The target is the RNA polymerase subunit sigma from Bacillales.

Target sequence: MNNDKEDQPSLDLKLAVEKVQSGDISAFPMIIRHLQKNILLYCYYLLEDQAEAEDAAQDIFIKCLRRIQDYVPTASFSAWVYKIAHNHCIDLIKKRNRMRQMLSQYRRERAEEDKGNKYTDQIIQLLEKLNTEEKRILLLRALEEYSFDEIGAIMDLKPATVRKKYERIRKKIVKREVQGGRQYEHSLRG

Starting minibinder: MSSSSDKELKRAAIRAELKKLLYKAFNIQMDKSLSDEEKQEKLNEIEKEFDKQMEEIDDDDDDDDDEIIALAAVAGIIIHMAR

Backbone model:
Amino acid sequence: MNNDKEDQPSLDLKLAVEKVQSGDISAFPMIIRHLQKNILLYCYYLLEDQAEAEDAAQDIFIKCLRRIQDYVPTASFSAWVYKIAHNHCIDLIKKRNRMRQMLSQYRRERAEEDKGNKYTDQIIQLLEKLNTEEKRILLLRALEEYSFDEIGAIMDLKPATVRKKYERIRKKIVKREVQGGRQYEHSLRG
Amino acid sequence: MSSSSDKELKRAAIRAELKKLLYKAFNIQMDKSLSDEEKQEKLNEIEKEFDKQMEEIDDDDDDDDDEIIALAAVAGIIIHMAR
Repeated sequence: MNNDKEDQPSLDLKLAVEKVQSGDISAFPMIIRHLQKNILLYCYYLLEDQAEAEDAAQDIFIKCLRRIQDYVPTASFSAWVYKIAHNHCIDLIKKRNRMRQMLSQYRRERAEEDKGNKYTDQIIQLLEKLNTEEKRILLLRALEEYSFDEIGAIMDLKPATVRKKYERIRKKIVKREVQGGRQYEHSLRG
Repeated sequence: MSSSSDKELKRAAIRAELKKLLYKAFNIQMDKSLSDEEKQEKLNEIEKEFDKQMEEIDDDDDDDDDEIIALAAVAGIIIHMAR
């Protein structure tokens, strides 16, 4: 966590949003610059395809520009953009689940193992235990540091529900390490 | 000033380093100016540094920071996906 720099970019984003809402579209590239990397990362994390993630991010920002008059600052603008991104990626994933189930029937197993990389093995096993919803909550909470209120607004969940789901995800992560490393878990959180 | 303040500074540094590795891997994967061989070489170096960070976290007997564990999982997922 760092200092004054994060507050200044957040204020710059608020000003750019207000300018675009007042008709100054030339401020929209500032909004893209501020949010683009994390929105693209979110799309890549969910879609698992670079080209599709790039296309999705572009479509998301087009939707943001079209709908920016609907934004009310009762929530952060970034959370509002993530809600658009969430809904957009859900639609893409639903279309892909039908196609992916067909392709996974043809996919050959290529069990190529790199011996000796124990953290990679743990990460692969963790990936197999997390569903798409859990991956989203984990990324939004751990990397983006969104509050449970913000995640709830993004995912249409109550904050208490998000907190309970996140606690279950954390137990999956800690329990996996205990089984792999034979450690007893000690999990305390406020 | 106490040792708990020093522990929080160390935890913040670990979180920052994990985020740095995650964003580096992501940026390398998305960089169209790099060849596939260049991407693999850079991702291999990042994965080695990630493993080194994970060893230091495991060697620390105070490894119950929930945010570090969750962030390491996300970073590992992103690095794995980029390969």

Every structure and binding effect described here is a computational prediction, not a measurement.

Q: Should I expect Asp51Met to leave the starting binder's hold on the target intact, or change it?

A: Expect it to stay about the same. In the binder's second helix, Asp51 hydrogen-bonds to target Asn117 and rests against Tyr119. Methionine finds no steady partner, and binder Glu47 loses its bonds to target Asn117 and Thr120, suggesting these polar links are dispensable. The starting design remains the reference, the best so far, on which new mutations are made.

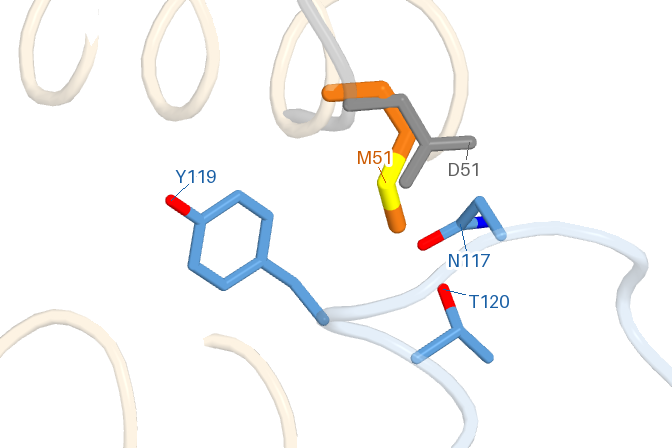
Asp51Met, with the old side chain gray, the new one orange, and target Asn117, Tyr119 and Thr120 blue. The close-ups each come from a single predicted structure, whose polar contacts are dashed; the text counts only contacts that most of the models share.

Q: In what direction, if any, would Met30Phe move predicted binding?

A: Upward. Methionine in the first helix touches target Leu40, Gln50 and Glu54. Phenylalanine keeps these neighbors and adds target Tyr44, so its broad, rigid ring probably fills the patch better. This design becomes the reference.

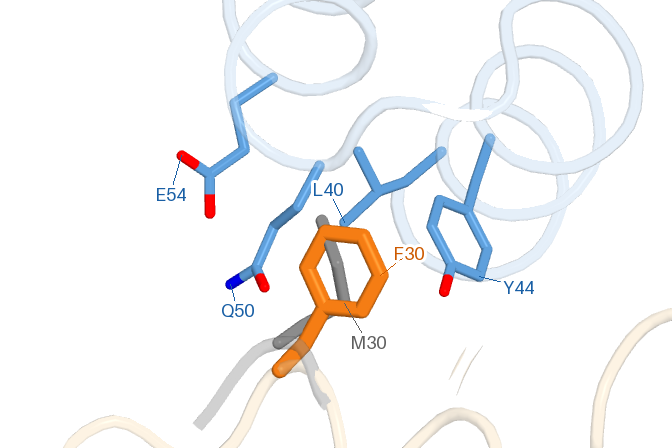
Met30Phe beside target Leu40, Tyr44, Gln50 and Glu54.

Q: Does Lys19Leu/Leu22Met render the binder less effective?

A: Yes, predicted binding is far weaker. In the first helix, Lys19 forms a salt bridge with target Glu145 and a hydrogen bond to the backbone of Leu143. Leucine can make neither. Binder Met22 keeps the contact with target Leu41 but loses Leu143. Removing the lysine's polar links plausibly hurts, even though binder Arg15 picks up Glu145, but either mutation could be responsible.

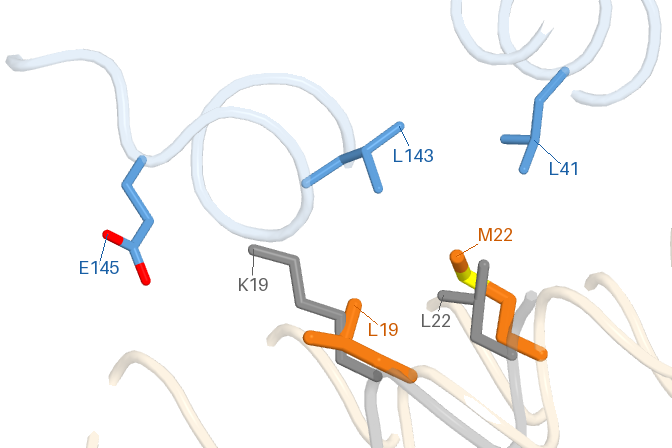
Lys19Leu/Leu22Met with target Leu41, Leu143 and Glu145.

Q: Does the Met54Tyr/Val74Ile design hold on to the target more tightly?

A: Seemingly not; its modelled grip loosens greatly. Tyr54, in the second helix, keeps methionine's contact with target Tyr119 and adds Ile123. In the third helix, Ile74 stays against target Tyr45 but trades Leu138 and Ala142 for Leu139. The binder shifts, losing hydrogen bonds to target Asn117 and Tyr119. One or both larger side chains may be too bulky for the original fit.

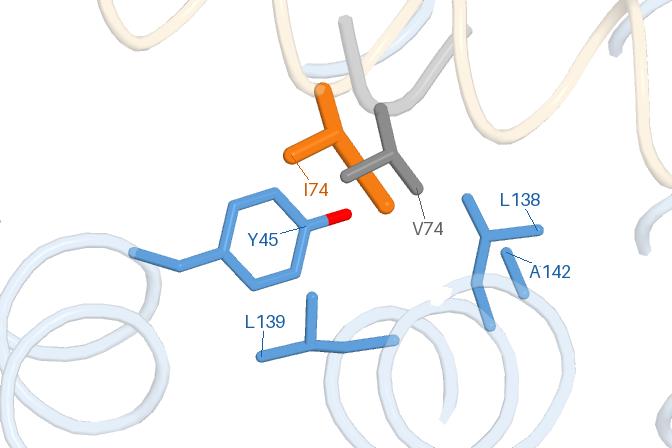
Val74Ile among target Tyr45, Leu138, Leu139 and Ala142.

Q: Should I expect Leu22Ile/Asp64Ala to preserve binding, or change it?

A: It is predicted to preserve it, and the reference stands. Ile22 loses target Leu41 but keeps Leu143, which binder Leu71 now also touches. A similar hydrophobic side chain therefore seems acceptable here. Position 64, in the third helix, has no steady target contact as either residue.

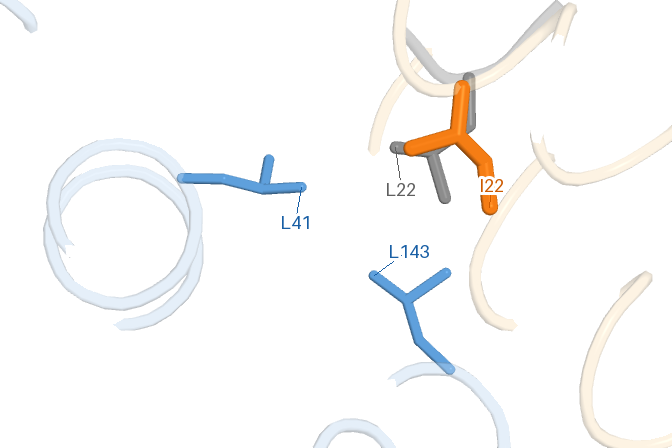
Leu22Ile with target Leu41 and Leu143.

Q: Which way, if at all, would Leu22Arg/Met54Ile move binding?

A: Sharply downward, in the prediction. Arg22 still lies against target Leu41 and Leu143 and adds a hydrogen bond to the backbone of Ala142, while Ile54 still meets target Tyr119. However, binder Asp51 and Asp58 lose their hydrogen bonds to the target. Placing a charge between leucines may cost more than the new bond repays, although Met54Ile could also contribute.

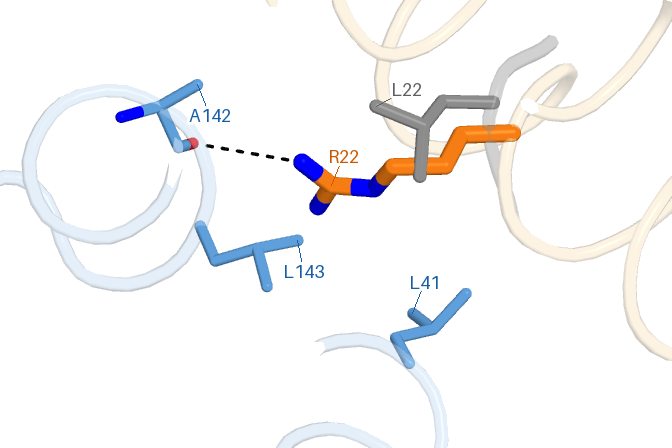
Leu22Arg near target Leu41, Ala142 and Leu143.

Q: Does Met54Ile/Val74His make the design a less effective binder?

A: Yes, it is predicted to be far less effective. In the reference, Met54 touches target Tyr119, and Val74 nestles among target Tyr45, Leu138 and Ala142. A larger, polar histidine probably suits that hydrophobic site poorly. The mutant cannot be placed reliably on the target, so there are no new contacts to test this idea.

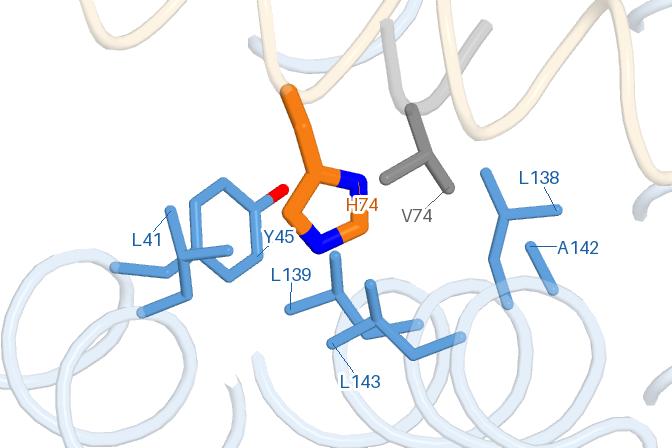
Val74His with target residues including Tyr45, Leu138 and Ala142.

Q: Does the Asp61Ser/Ala73Val design grip the target more tightly?

A: Seemingly not; its computed grip stays similar. Loop position 61 makes no steady contact before or after. In the third helix, Val73 keeps alanine's contacts with target Leu138 and Ile173 and also reaches Leu126. There appears to be room for valine, but the pair brings no clear gain and is not kept.

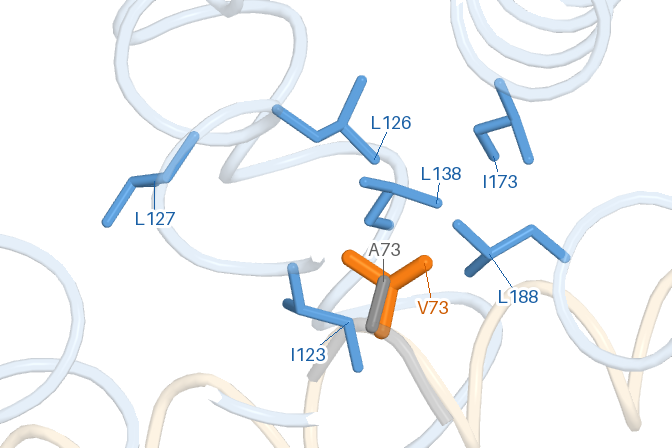
Ala73Val with target residues including Leu126, Leu138 and Ile173.

Q: Should I expect Asp58Glu/Ile69Thr to leave binding intact, or alter it?

A: Expect it intact, with no change of reference. In the binder's loop, Glu58 preserves the hydrogen bond to target Tyr119 and no longer sits close to the like-charged target Glu177. Thr69, in the third helix, touches target Ile173 and Val174 as isoleucine does. Both replacements seem able to do the old jobs.

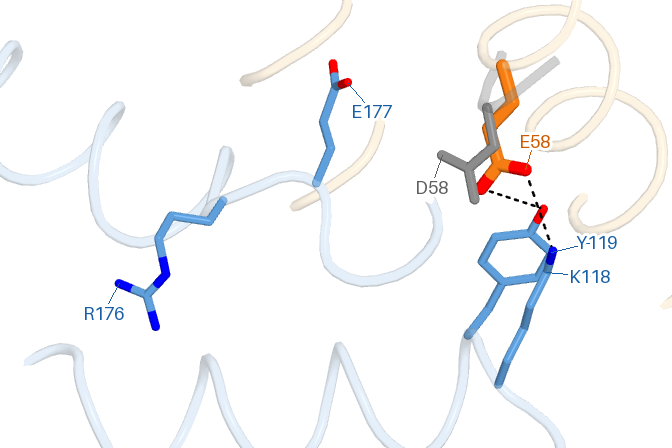
Asp58Glu with target Lys118, Tyr119, Arg176 and Glu177.

Q: In what direction, if any, would Ile69Glu/Met81Arg move computed binding?

A: Far downward. Glu69 gives up hydrophobic contact with target Ile173 and Val174 for a salt bridge to Arg170. At the end of the same helix, Arg81 gains a salt bridge with target Glu48 and bonds to the backbone of Tyr44 and Tyr45, but loses methionine's packing against Tyr45. The new charge pairs apparently fail to repay the lost packing, though neither mutation is tested alone.

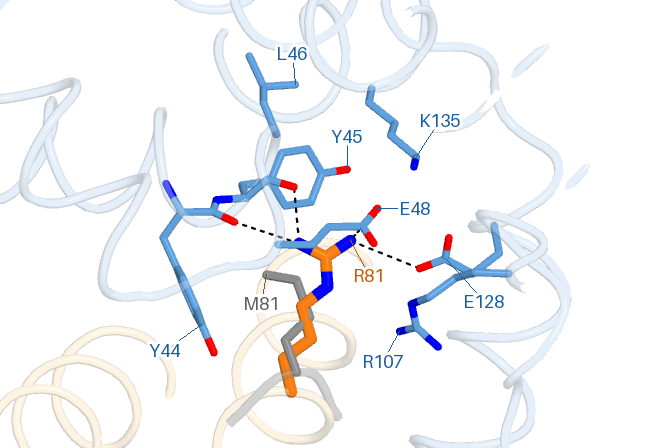
Met81Arg with target residues including Tyr44, Tyr45 and Glu48.

Q: Does Phe26Val/Asp63Pro render the binder less effective?

A: No, it is predicted to be more effective. Phe26, in the first helix, spans target Lys37, Leu40, Leu41 and Tyr44, whereas valine touches only Leu41. Early in the third helix, Pro63 grazes target Arg176, where aspartate has no steady partner. The binder shifts, and its Arg15 gains a salt bridge to target Glu145 and a bond to the backbone of Ala142. The new seating may outweigh the lost contacts, but neither mutation can be credited alone. Both enter the reference.

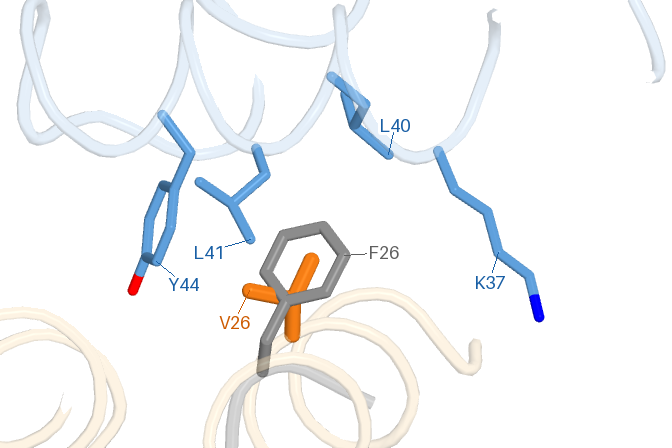
Phe26Val beside target Lys37, Leu40, Leu41 and Tyr44.

Q: Does the Tyr23Met/Ile57Glu design hold the target more firmly?

A: Seemingly not; its predicted hold is much weaker. In the first helix, Tyr23 lies against target Lys37, Asn38 and Leu41 and hydrogen-bonds to Asn38. Binder loop residue Ile57 contacts target Arg189. Methionine lacks tyrosine's ring and hydroxyl, which may matter, but the pair yields no trustworthy bound structure to show the cause.

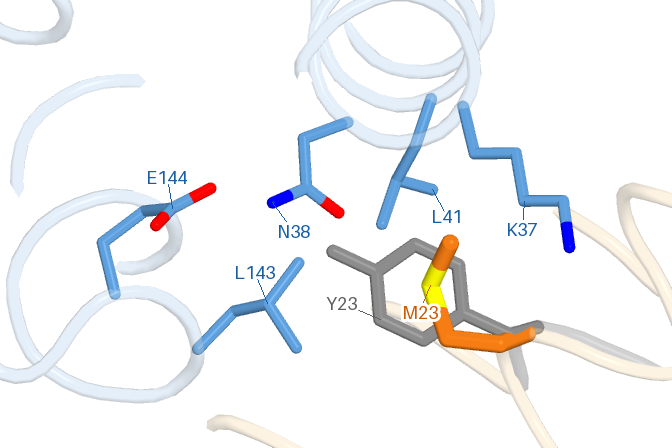
Tyr23Met with target residues including Lys37, Asn38 and Leu41.

Q: Should I expect Asp58Glu by itself to leave binding intact, or change it?

A: Predicted binding is essentially intact. In the current reference, Asp58 only brushes target Arg189, and glutamate makes no steady contact. This loop position seems to contribute little, and aspartate stays.

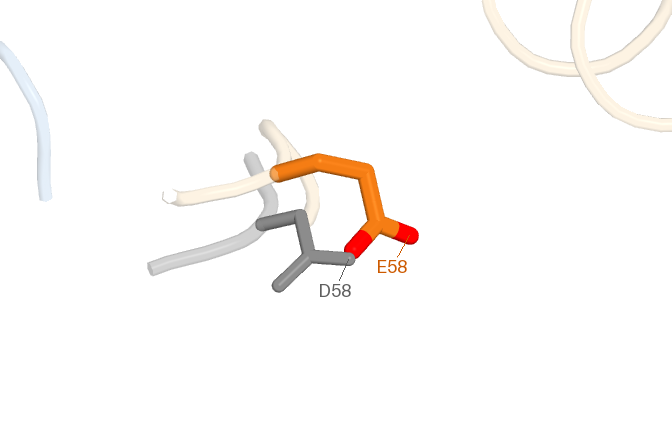
Asp58Glu, with no target residue close enough to be drawn.

Q: Which way, if at all, would Ala70Leu/Met81Leu move predicted binding?

A: Upward. Ala70, in the third helix, only skims the target, whereas leucine settles against target Leu138, Tyr166, Arg170 and Ile173. Leu81 preserves methionine's contacts with target Tyr44, Tyr45 and Glu48, and binder Arg83 gains a salt bridge to target Asp114. Filling the space at position 70 is a plausible explanation, though it is not tested separately. Both mutations join the reference.

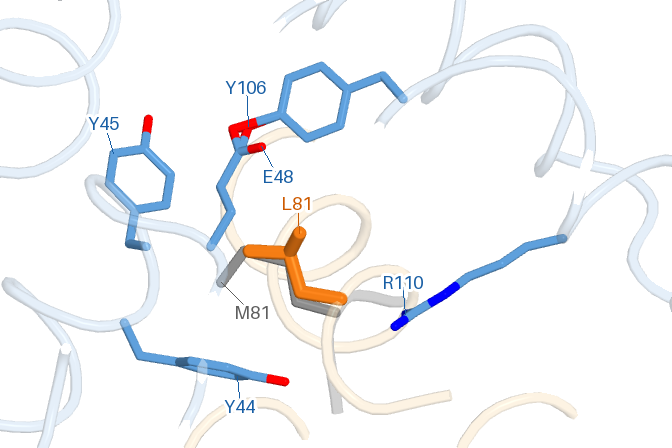
Met81Leu with target residues including Tyr44, Tyr45 and Glu48.

Q: Does Ile69Val make the binder less effective?

A: No, it is modelled as about equally effective. Ile69 now only grazes target Ile173, and valine rests against target Val174 instead. This looks like an even exchange of hydrophobic contact, and the reference keeps isoleucine.

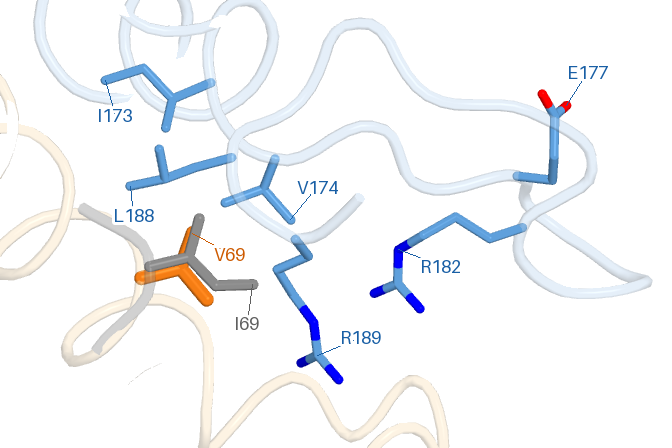
Ile69Val with target residues including Ile173 and Val174.

Q: Does the Phe30Tyr/Glu47Arg design hold on more tightly?

A: Seemingly not; its predicted grip loosens drastically. Binder Phe30 sits among target Leu40, Tyr44, Gln50 and Glu54, while Glu47 in the second helix touches target Asn117. The added hydroxyl may fit poorly, or the charge reversal may be unwelcome. No dependable bound arrangement emerges, so contacts cannot settle the matter.

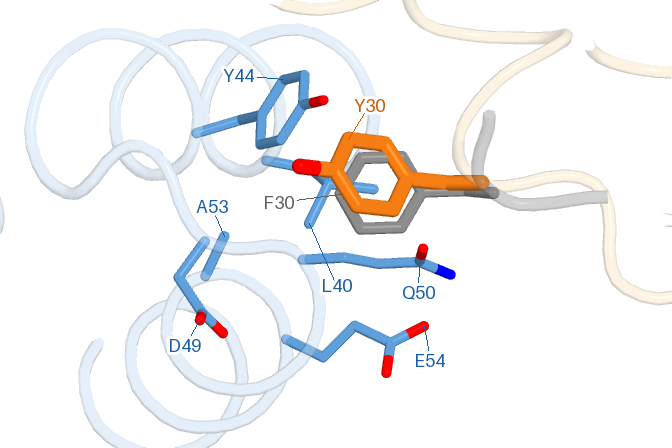
Phe30Tyr laid onto the reference pose, with target residues including Leu40, Tyr44, Gln50 and Glu54.

The best design overall carries Phe26Val/Met30Phe/Asp63Pro/Ala70Leu/Met81Leu and is predicted to bind far better than the start, with a confidently modelled interface.

Final sequence: MSSSSDKELKRAAIRAELKKLLYKAVNIQFDKSLSDEEKQEKLNEIEKEFDKQMEEIDDDDDPDDDEIILLAAVAGIIIHLAR

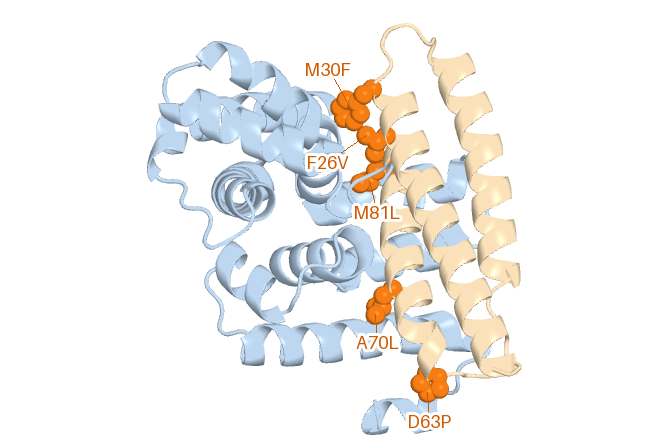
The final complex, with the target pale blue, the binder pale orange and the side chains that differ from the start as orange spheres.

For this target, the predictions favor hydrophobic faces on the binder's first and third helices, edged with polar contacts. In the first helix, they favor phenylalanine at 30 against target Tyr44, and leucine or isoleucine at 22 against target Leu143. They also support keeping binder Lys19 near target Glu145 and binder Tyr23 near target Asn38. A smaller valine at 26 is favored together with proline at 63.

In the third helix, they favor leucines at 70 and 81, tested as a pair, the first beside target Leu138 and Ile173 and the second beside target Tyr44 and Tyr45. Compact Val74 and the second helix's Met54 are best retained, since every design altering either fares much worse, always as a double mutant. Binder positions 51, 58, 61, 64 and 73 tolerate the changes tried, and 69 accepts valine or threonine.

The predictions argue against the combinations that put charges at hydrophobic binder positions 22, 69 and 81, even when new hydrogen bonds or salt bridges appear. They also disfavor the pairs that enlarge position 74 or replace Lys19 or Tyr23, and Phe30Tyr combined with Glu47Arg.